# Mutating a minibinder against a Mycetocola Hpt domain-containing protein

Target, an Hpt domain-containing protein from Mycetocola: MVNTPLITTTHPDDTGHPPLLDPAALDSLLDSLESDESALDGFVARFMGHWPARLQRAELSIRSLDTVAAQDCALSIKVAAQMVGAMQLAAYGAALESLARTGRLHEAEPFLPALQAVGDATLRELAVLRKLDLAA

Starting minibinder: QEEEEDDSTAFVIIIILYSLIRSFSPSSKSKRPELAEILRYIKKNTRSPAAREELSDFIDLLL

Backbone model:
């Protein structure tokens, strides 16, 4: 059986055509929070507010070829993205973690423009979905 | 000094807790403060800025 996902809103990598943002993941998290919208929106806002720092740490560690820092930054991106349903961003985090872990960090820098673009698009979609401001 | 890195352990714990919250029935808010205290202890012993930030965000979610 072959699953064919819907067309994504941004240019994804080729690792499985994940959506930019999966609203069902946020619905599931909200249910787990006993429908506490304030807690969910606070968490999403913190994800959005911390994105520039996550990107900055990834850029610095990749450009300096600091493998340990890059792996940590990539895992941070992967985990944070998974929690808010940002599937494309999580895929980028996973790919960057793999490059760091397998001694291929020198190949990572060309992905930074795409990482930034996907992150920016993710923040815009989250802001629309939860009616939050883009405070960068 | 040379076992697994504390930062890798912190990310594994965050993933496990996220999976538990998503899968577990949230029958009592009283357990969230206990989980937050466990995460504060882990964060106190974690040096990676990235891991500490993710722990902080998860702790804030539980409060």
């Amino acid at each position: 059986m072959v699953n064919t996902p819907l067309i994504t809103t941004t240019h994804p990598d080729d690792t499985g055509h994940p959506p930019l943002l999966d609203p069902a993941a946020l619905d599931s998290l909200l249910d787990s929070l006993e429908s506490d919208e304030s807690a969910l929106d606070g968490f999403v806002a913190r994800f959005m507010g911390h994105w520039p720092a996550r990107l900055q740490r990834a850029e610095l560690s990749i450009r300096s070829l600091d493998t340990v820092a890059a792996q940590d930054c990539a895992l941070s991106i992967k985990v944070a993205a998974q929690m808010v349903g940002a599937m494309q961003l999580a895929a980028y985090g996973a790919a960057l973690e793999s490059l760091a872990r397998t001694g291929r960090l020198h190949e990572a820098e060309p992905f930074l423009p795409a990482l930034q673009a996907v992150g920016d698009a993710t923040l815009r979609e989250l802001a629309v979905l939860r009616k939050l401001d883009l405070a960068a | 000094q040379e076992e697994e890195e504390d930062d890798s352990t912190a990310f594994v714990i965050i993933i496990i807790l996220y999976s538990l919250i998503r899968s577990f029935s949230p029958s009592s808010k009283s357990k969230r403060p206990e989980l937050a205290e466990i995460l504060r202890y882990i964060k106190k012993n974690t040096r990676s800025p990235a891991a500490r930030e993710e722990l902080s965000d998860f702790i804030d979610l539980l409060l």

All structures here are computed models of target and binder, and the binding outcomes are predictions drawn from them, not measurements.

## Trial 1: F11H, R22I and E54L

Together, F11H, R22I and E54L are predicted to be strongly unfavorable for binding. In the starting binder, F11 on helix 1 rests against target L75, S76 and V79, and R22 has a backbone hydrogen bond with target S32. On helix 3, E54 pairs with target R54 and hydrogen-bonds to S76. The variant cannot be placed reliably, so no single mutation can be blamed. The starting sequence remains the working design.

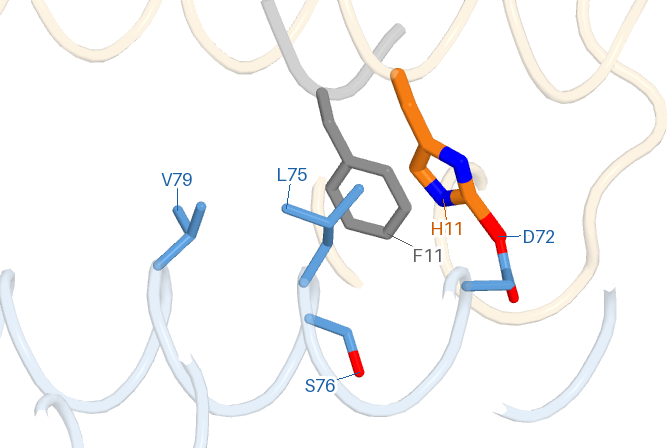
F11H beside target D72, L75, S76 and V79, with the old side chain gray, the new one orange and target residues blue. Only one of the repeated predictions is pictured each time, with dashes for its possible hydrogen bonds; the text counts only contacts that most of the models share.

## Trial 2: E53D and L61F

For E53D with L61F, predicted binding is far lower. Both lie on binder helix 3, where E53 forms a salt bridge with target R57 and L61 touches target L33 and F43. Aspartate may fall short of the arginine, or phenylalanine may crowd its neighbors, but the modeled placement is too uncertain to tell. Neither is kept.

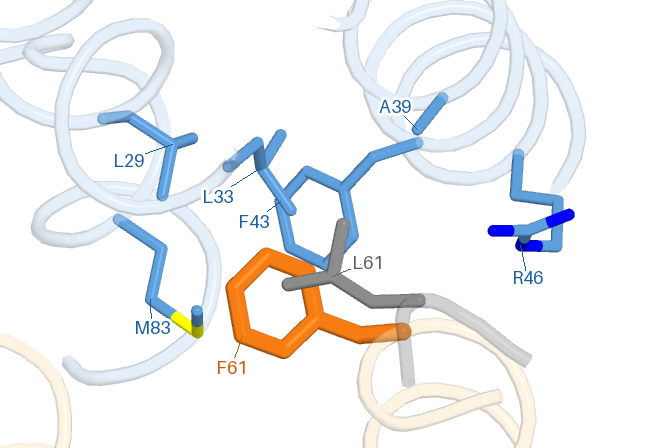
L61F among target L29, L33, A39, F43, R46 and M83.

## Trial 3: A50L and D57W

I'd call A50L with D57W a heavy loser for predicted binding. Binder A50 lies against target D72, while binder D57 hydrogen-bonds to target H50 and pairs with R54. Both replacements bring hydrophobic bulk to polar partners, a plausible mismatch, though no dependable complex emerges to confirm it. The working design stands.

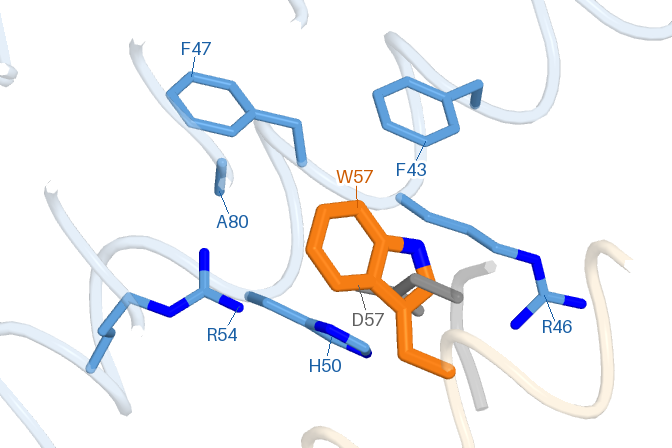
D57W near target F43, R46, H50 and R54.

## Trial 4: Y18F and E54R

With Y18F and E54R, affinity is expected to decrease sharply. Y18, on binder helix 1, leans on target L29 and M83, and phenylalanine removes only its hydroxyl. E54R is more drastic, putting a positive charge opposite target R54. Repulsion is a reasonable guess, but the variant has no settled position. Both are dropped.

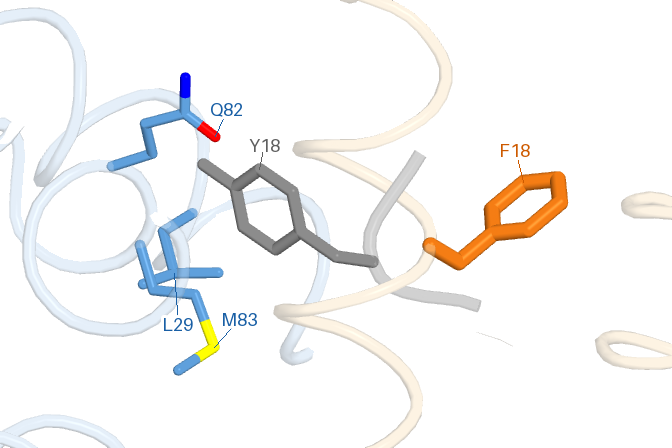
Y18F beside target L29, Q82 and M83.

## Trial 5: A50W and E53W

A50W and E53W, within the binding region, strongly disfavor predicted binding. One tryptophan replaces a small side chain next to target D72. The other removes the acid that lies along target H50 and pairs with R57. This charged patch may not accommodate such large rings, although the model offers no firm arrangement. The pair is discarded.

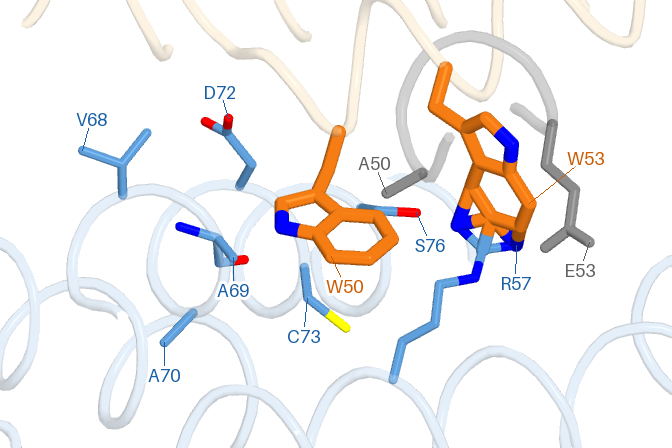
A50W and E53W near target R57, D72, C73 and S76.

## Trial 6: R22Q and R32I

R22Q with R32I probably leaves the binder holding the target far less tightly, as modeled. Binder R22 meets target S32 through a backbone hydrogen bond, and R32, on binder helix 2, only grazes target L33. These contacts do not explain so large a loss, and the variant's placement is unreliable. Both arginines stay.

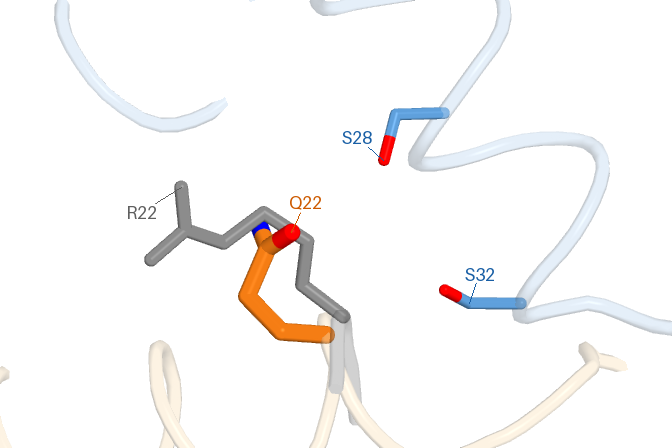
R22Q, laid onto the earlier design's pose, beside target S28 and S32.

## Trial 7: R22V, D60E and L61I

R22V, D60E and L61I are jointly predicted to be very unfavorable for binding. Besides changing binder R22 near target S32, they lengthen the helix 3 acid that pairs with target R46 and move the branch point of the side chain against target L33 and F43. Valine and isoleucine also suit helices less well than the residues they replace. Without a trustworthy complex the cause stays open, and none is retained.

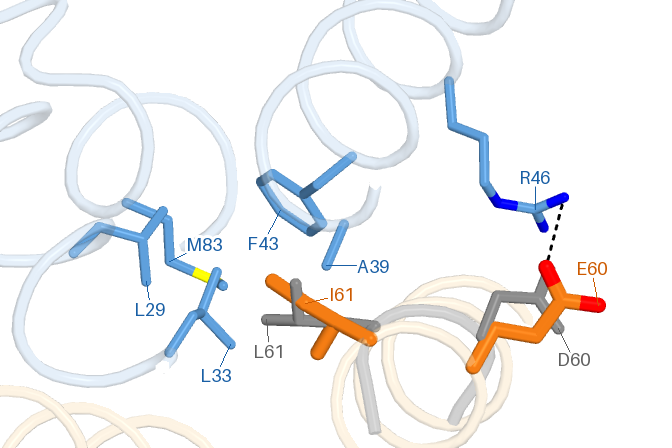
L61I and D60E near target L29, L33, F43 and R46.

## Trial 8: I15F, A50L and D60K

For I15F, A50L and D60K, computed binding is much lower. On binder helix 1, I15 contacts target V79, and a ring needs more room there. A50L again sets leucine by target D72, while D60K swaps the acid facing target R46 for a like charge. Any of these could explain why the model finds no convincing fit. The working design is unchanged.

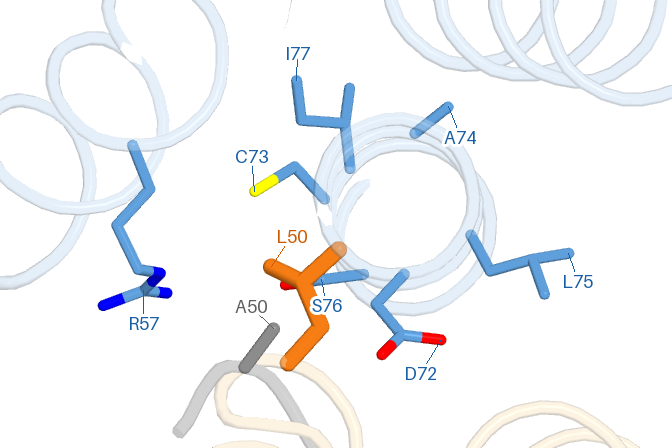
A50L, laid onto the earlier design's pose, near target R57, D72, C73 and S76.

## Trial 9: P26N and K29R

I'd call P26N with K29R a major loser for modeled binding. Binder P26, in the loop after helix 1, and K29, opening helix 2, both touch E34 in a target loop. Arginine keeps the charge, whereas losing proline may loosen the binder's loop. That is conjecture, since the new contacts cannot be resolved. Neither is adopted.

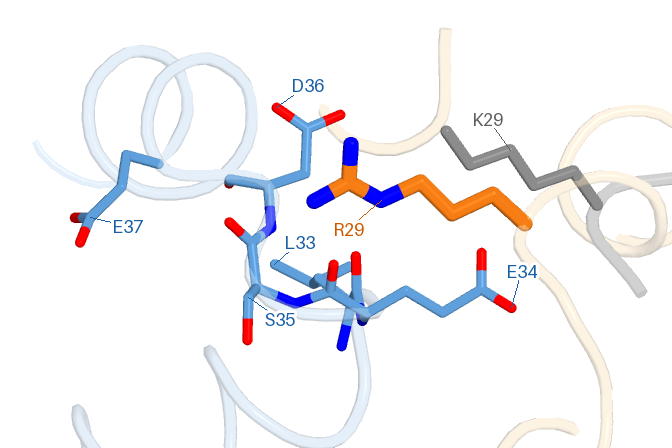
K29R, laid onto the earlier design's pose, beside target L33, E34 and D36.

## Trial 10: K29F and L61F

In the event of K29F and L61F, predicted affinity decreases steeply. The first removes a positive charge beside target E34, and the second enlarges the side chain against target L33 and F43. L61F has now appeared in two variants that resist reliable placement, but never alone, so crowding is only a suspicion. Both are rejected.

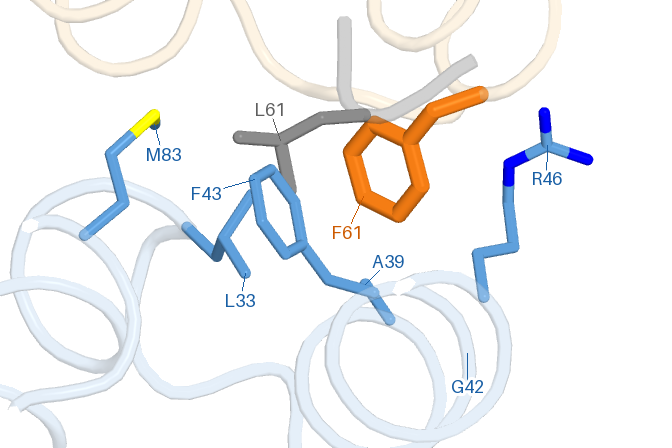
L61F among target L33, A39, F43, R46 and M83.

## Trial 11: K29F and R32K

K29F and R32K, both on binder helix 2, strongly disfavor binding in the prediction. Lysine preserves the charge of R32, which hardly reaches target L33. Phenylalanine seems a poorer partner than lysine for the acidic target E34, but the binding arrangement is too doubtful to check this. The working design holds.

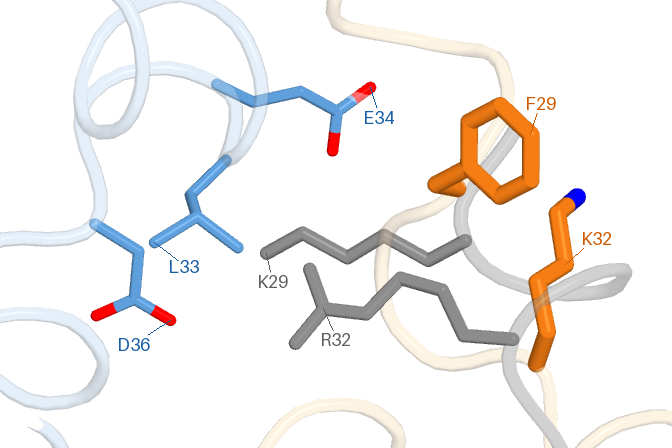
K29F and R32K, laid onto the earlier design's pose, near target L33, E34 and D36.

## Trial 12: S27R and S28R

S27R with S28R is predicted to leave the binder binding less tightly. In the binder's loop, S27 just brushes target E34, and S28 has no lasting partner. Arginines might seem to suit a nearby acid, yet no credible complex forms, and the old contacts do not say why. The serines remain.

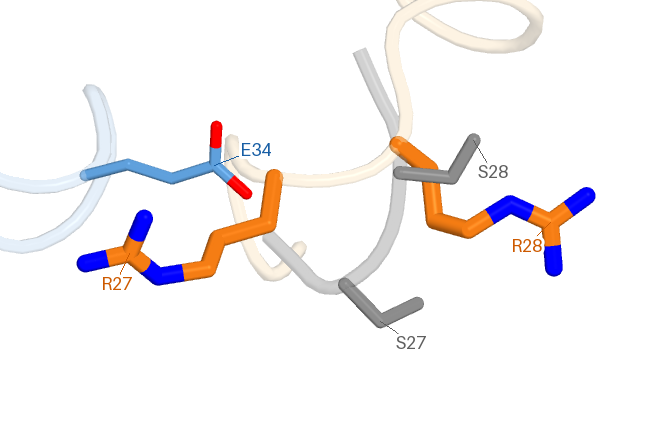
S27R and S28R, laid onto the earlier design's pose, near target E34.

## Trial 13: R22M, K29L and A50L

R22M, K29L and A50L are computed to be highly unfavorable for binding as a set. They place greasy binder side chains near target S32, E34 and D72, respectively, and remove positive charge. Poor matching to these polar residues is a possible cause, though the variant cannot be positioned with any assurance. The starting sequence is still the working design.

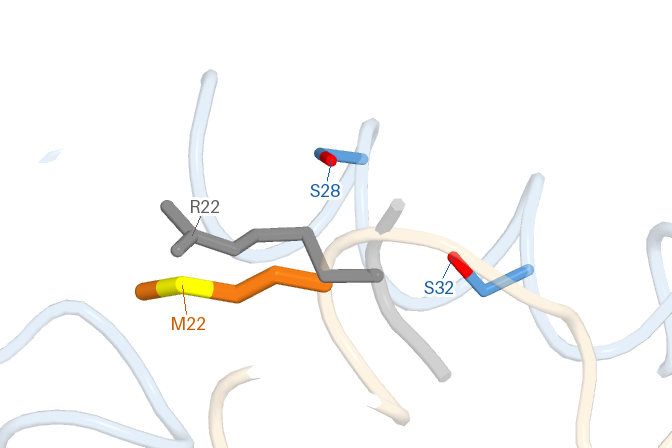
R22M, laid onto the earlier design's pose, beside target S28 and S32.

## Trial 14: A50N and E54L

For A50N with E54L, predicted binding is far higher. Binder A50 merely touched target D72, but N50 hydrogen-bonds to D72 and R57 and also lies against S76. An amide can both donate and accept, which suits a spot between an acid and a base. Binder L54 gives up glutamate's links to target R54 and S76 and settles onto the nonpolar V79 and A80.

The neighbors adjust too. Binder E53 now pairs with target R54, and binder D57 gains contact with target F43. Binder D57 and D60 lose their salt bridges, and P26 leaves target E34. E54L also appeared in trial 1, so its company evidently matters, and the credit belongs to the pair. Both mutations enter the working design.

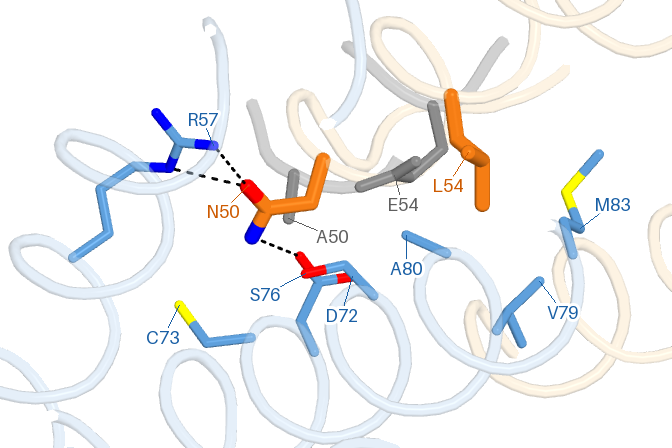
A50N and E54L with target R57, D72, S76, V79, A80 and M83.

## Trial 15: F11W and F58L

I'd call F11W with F58L a winner for predicted binding. Binder W11 keeps phenylalanine's packing against target L75, S76 and V79, and its indole NH adds a hydrogen bond to D72. On helix 3, F58 touched target M83, while L58 reaches F43 as well. Binder N50 also gains contact with target C73. A ring that donates a hydrogen bond and a better-fitting leucine could each contribute, and both are carried forward.

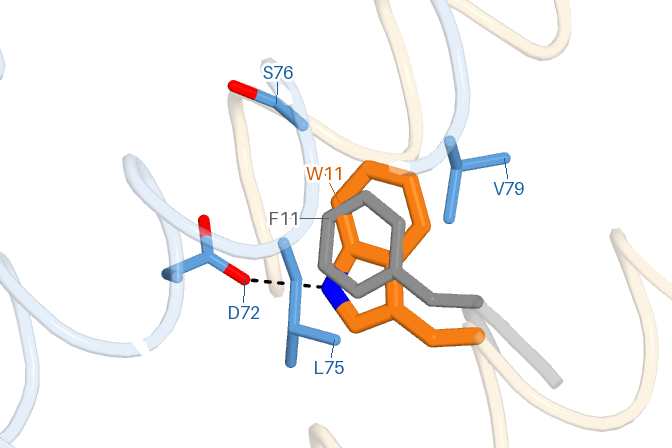
F11W against target D72, L75, S76 and V79.

## Trial 16: P49E and L61A

With P49E and L61A, affinity is expected to decrease. Binder P49 only skimmed target D72, and E49 finds no stable partner. In the working design, L61 reaches target L29, L33, A39 and F43, but alanine retains just F43, so lost hydrophobic packing is a likely cause. Binder R22 also loses its hydrogen bonds to target S28 and S32. New contacts from binder E4, S30 and R32 apparently do not compensate, and neither mutation is kept.

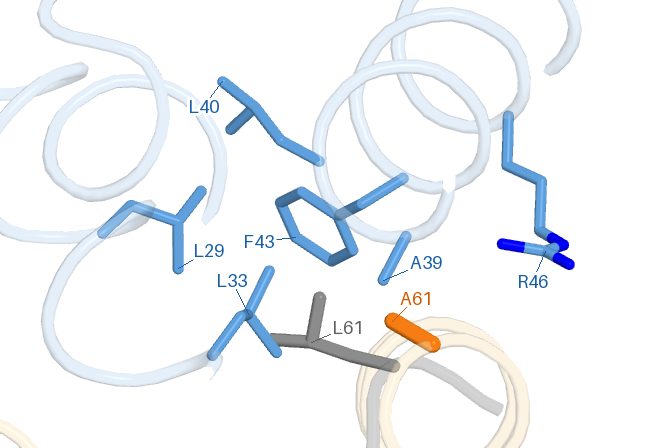
L61A among target L29, L33, A39, L40 and F43.

## Trial 17: D7N, S8R and L62Y

D7N, S8R and L62Y together favor predicted binding. On binder helix 1, D7 sat close to the like-charged target D72, and neutral N7 now rests against it, presumably relieving repulsion. Binder S8 and L62 had no consistent partners. R8 makes only glancing contact with target Q71, while Y62, at the end of helix 3, meets target L33.

Elsewhere, binder R22 trades its bond with target S32 for one to the backbone of target S28. Binder S28 gains a backbone hydrogen bond with target E34, and binder Y18 loses its contact with target L29 and its hydrogen bond to the M83 backbone. The mutations cannot be credited separately, and all three join the working design.

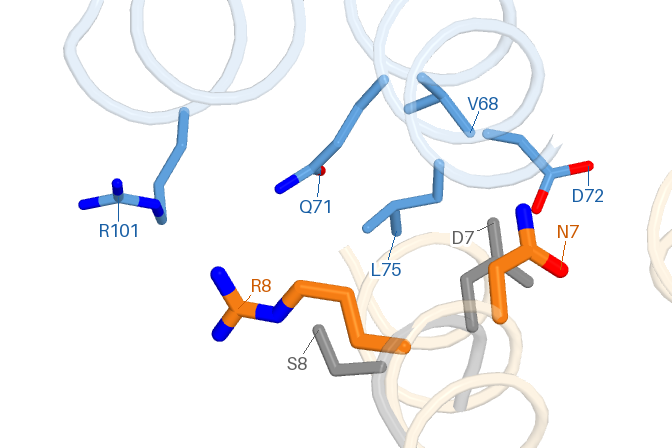
D7N and S8R near target V68, Q71, D72 and L75.

## What the predictions favor

The best design overall carries D7N, S8R, F11W, A50N, E54L, F58L and L62Y. Its interface is modeled with confidence, and it is predicted to bind far better than the start.

Final sequence: QEEEEDNRTAWVIIIILYSLIRSFSPSSKSKRPELAEILRYIKKNTRSPNARELLSDLIDLYL

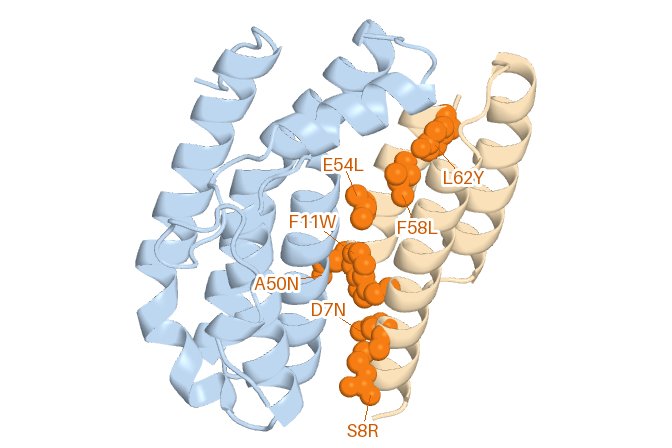
The whole final complex, with the target pale blue, the binder pale orange and side chains that differ from the start as orange spheres.

The predictions favor hydrophobic cover supplied by binder helices 1 and 3. Binder W11, I15 and L54 gather on target V79, while Y18, L54 and L58 meet target M83. Binder L61 spans target L29, L33, A39 and F43, with Y62 alongside. Leucine looks best suited to position 61, since every variant that replaced it fared worse, though always with other mutations.

Around target D72, the models prefer neutral hydrogen-bonding groups: binder N7, S48, N50 and the NH of W11. Charges should be complementary, with binder acids E53, D57 and D60 facing target R46, H50, R54 and R57, and binder K29 and R32 pairing with target D36. Binder R22 holds on to target S28.

As far as these combined mutations show, the predictions argue against an acid at binder position 7, bulky hydrophobic residues at 50, 53 or 57, positive charge at 54 or 60, replacing R22 or K29, and shrinking L61.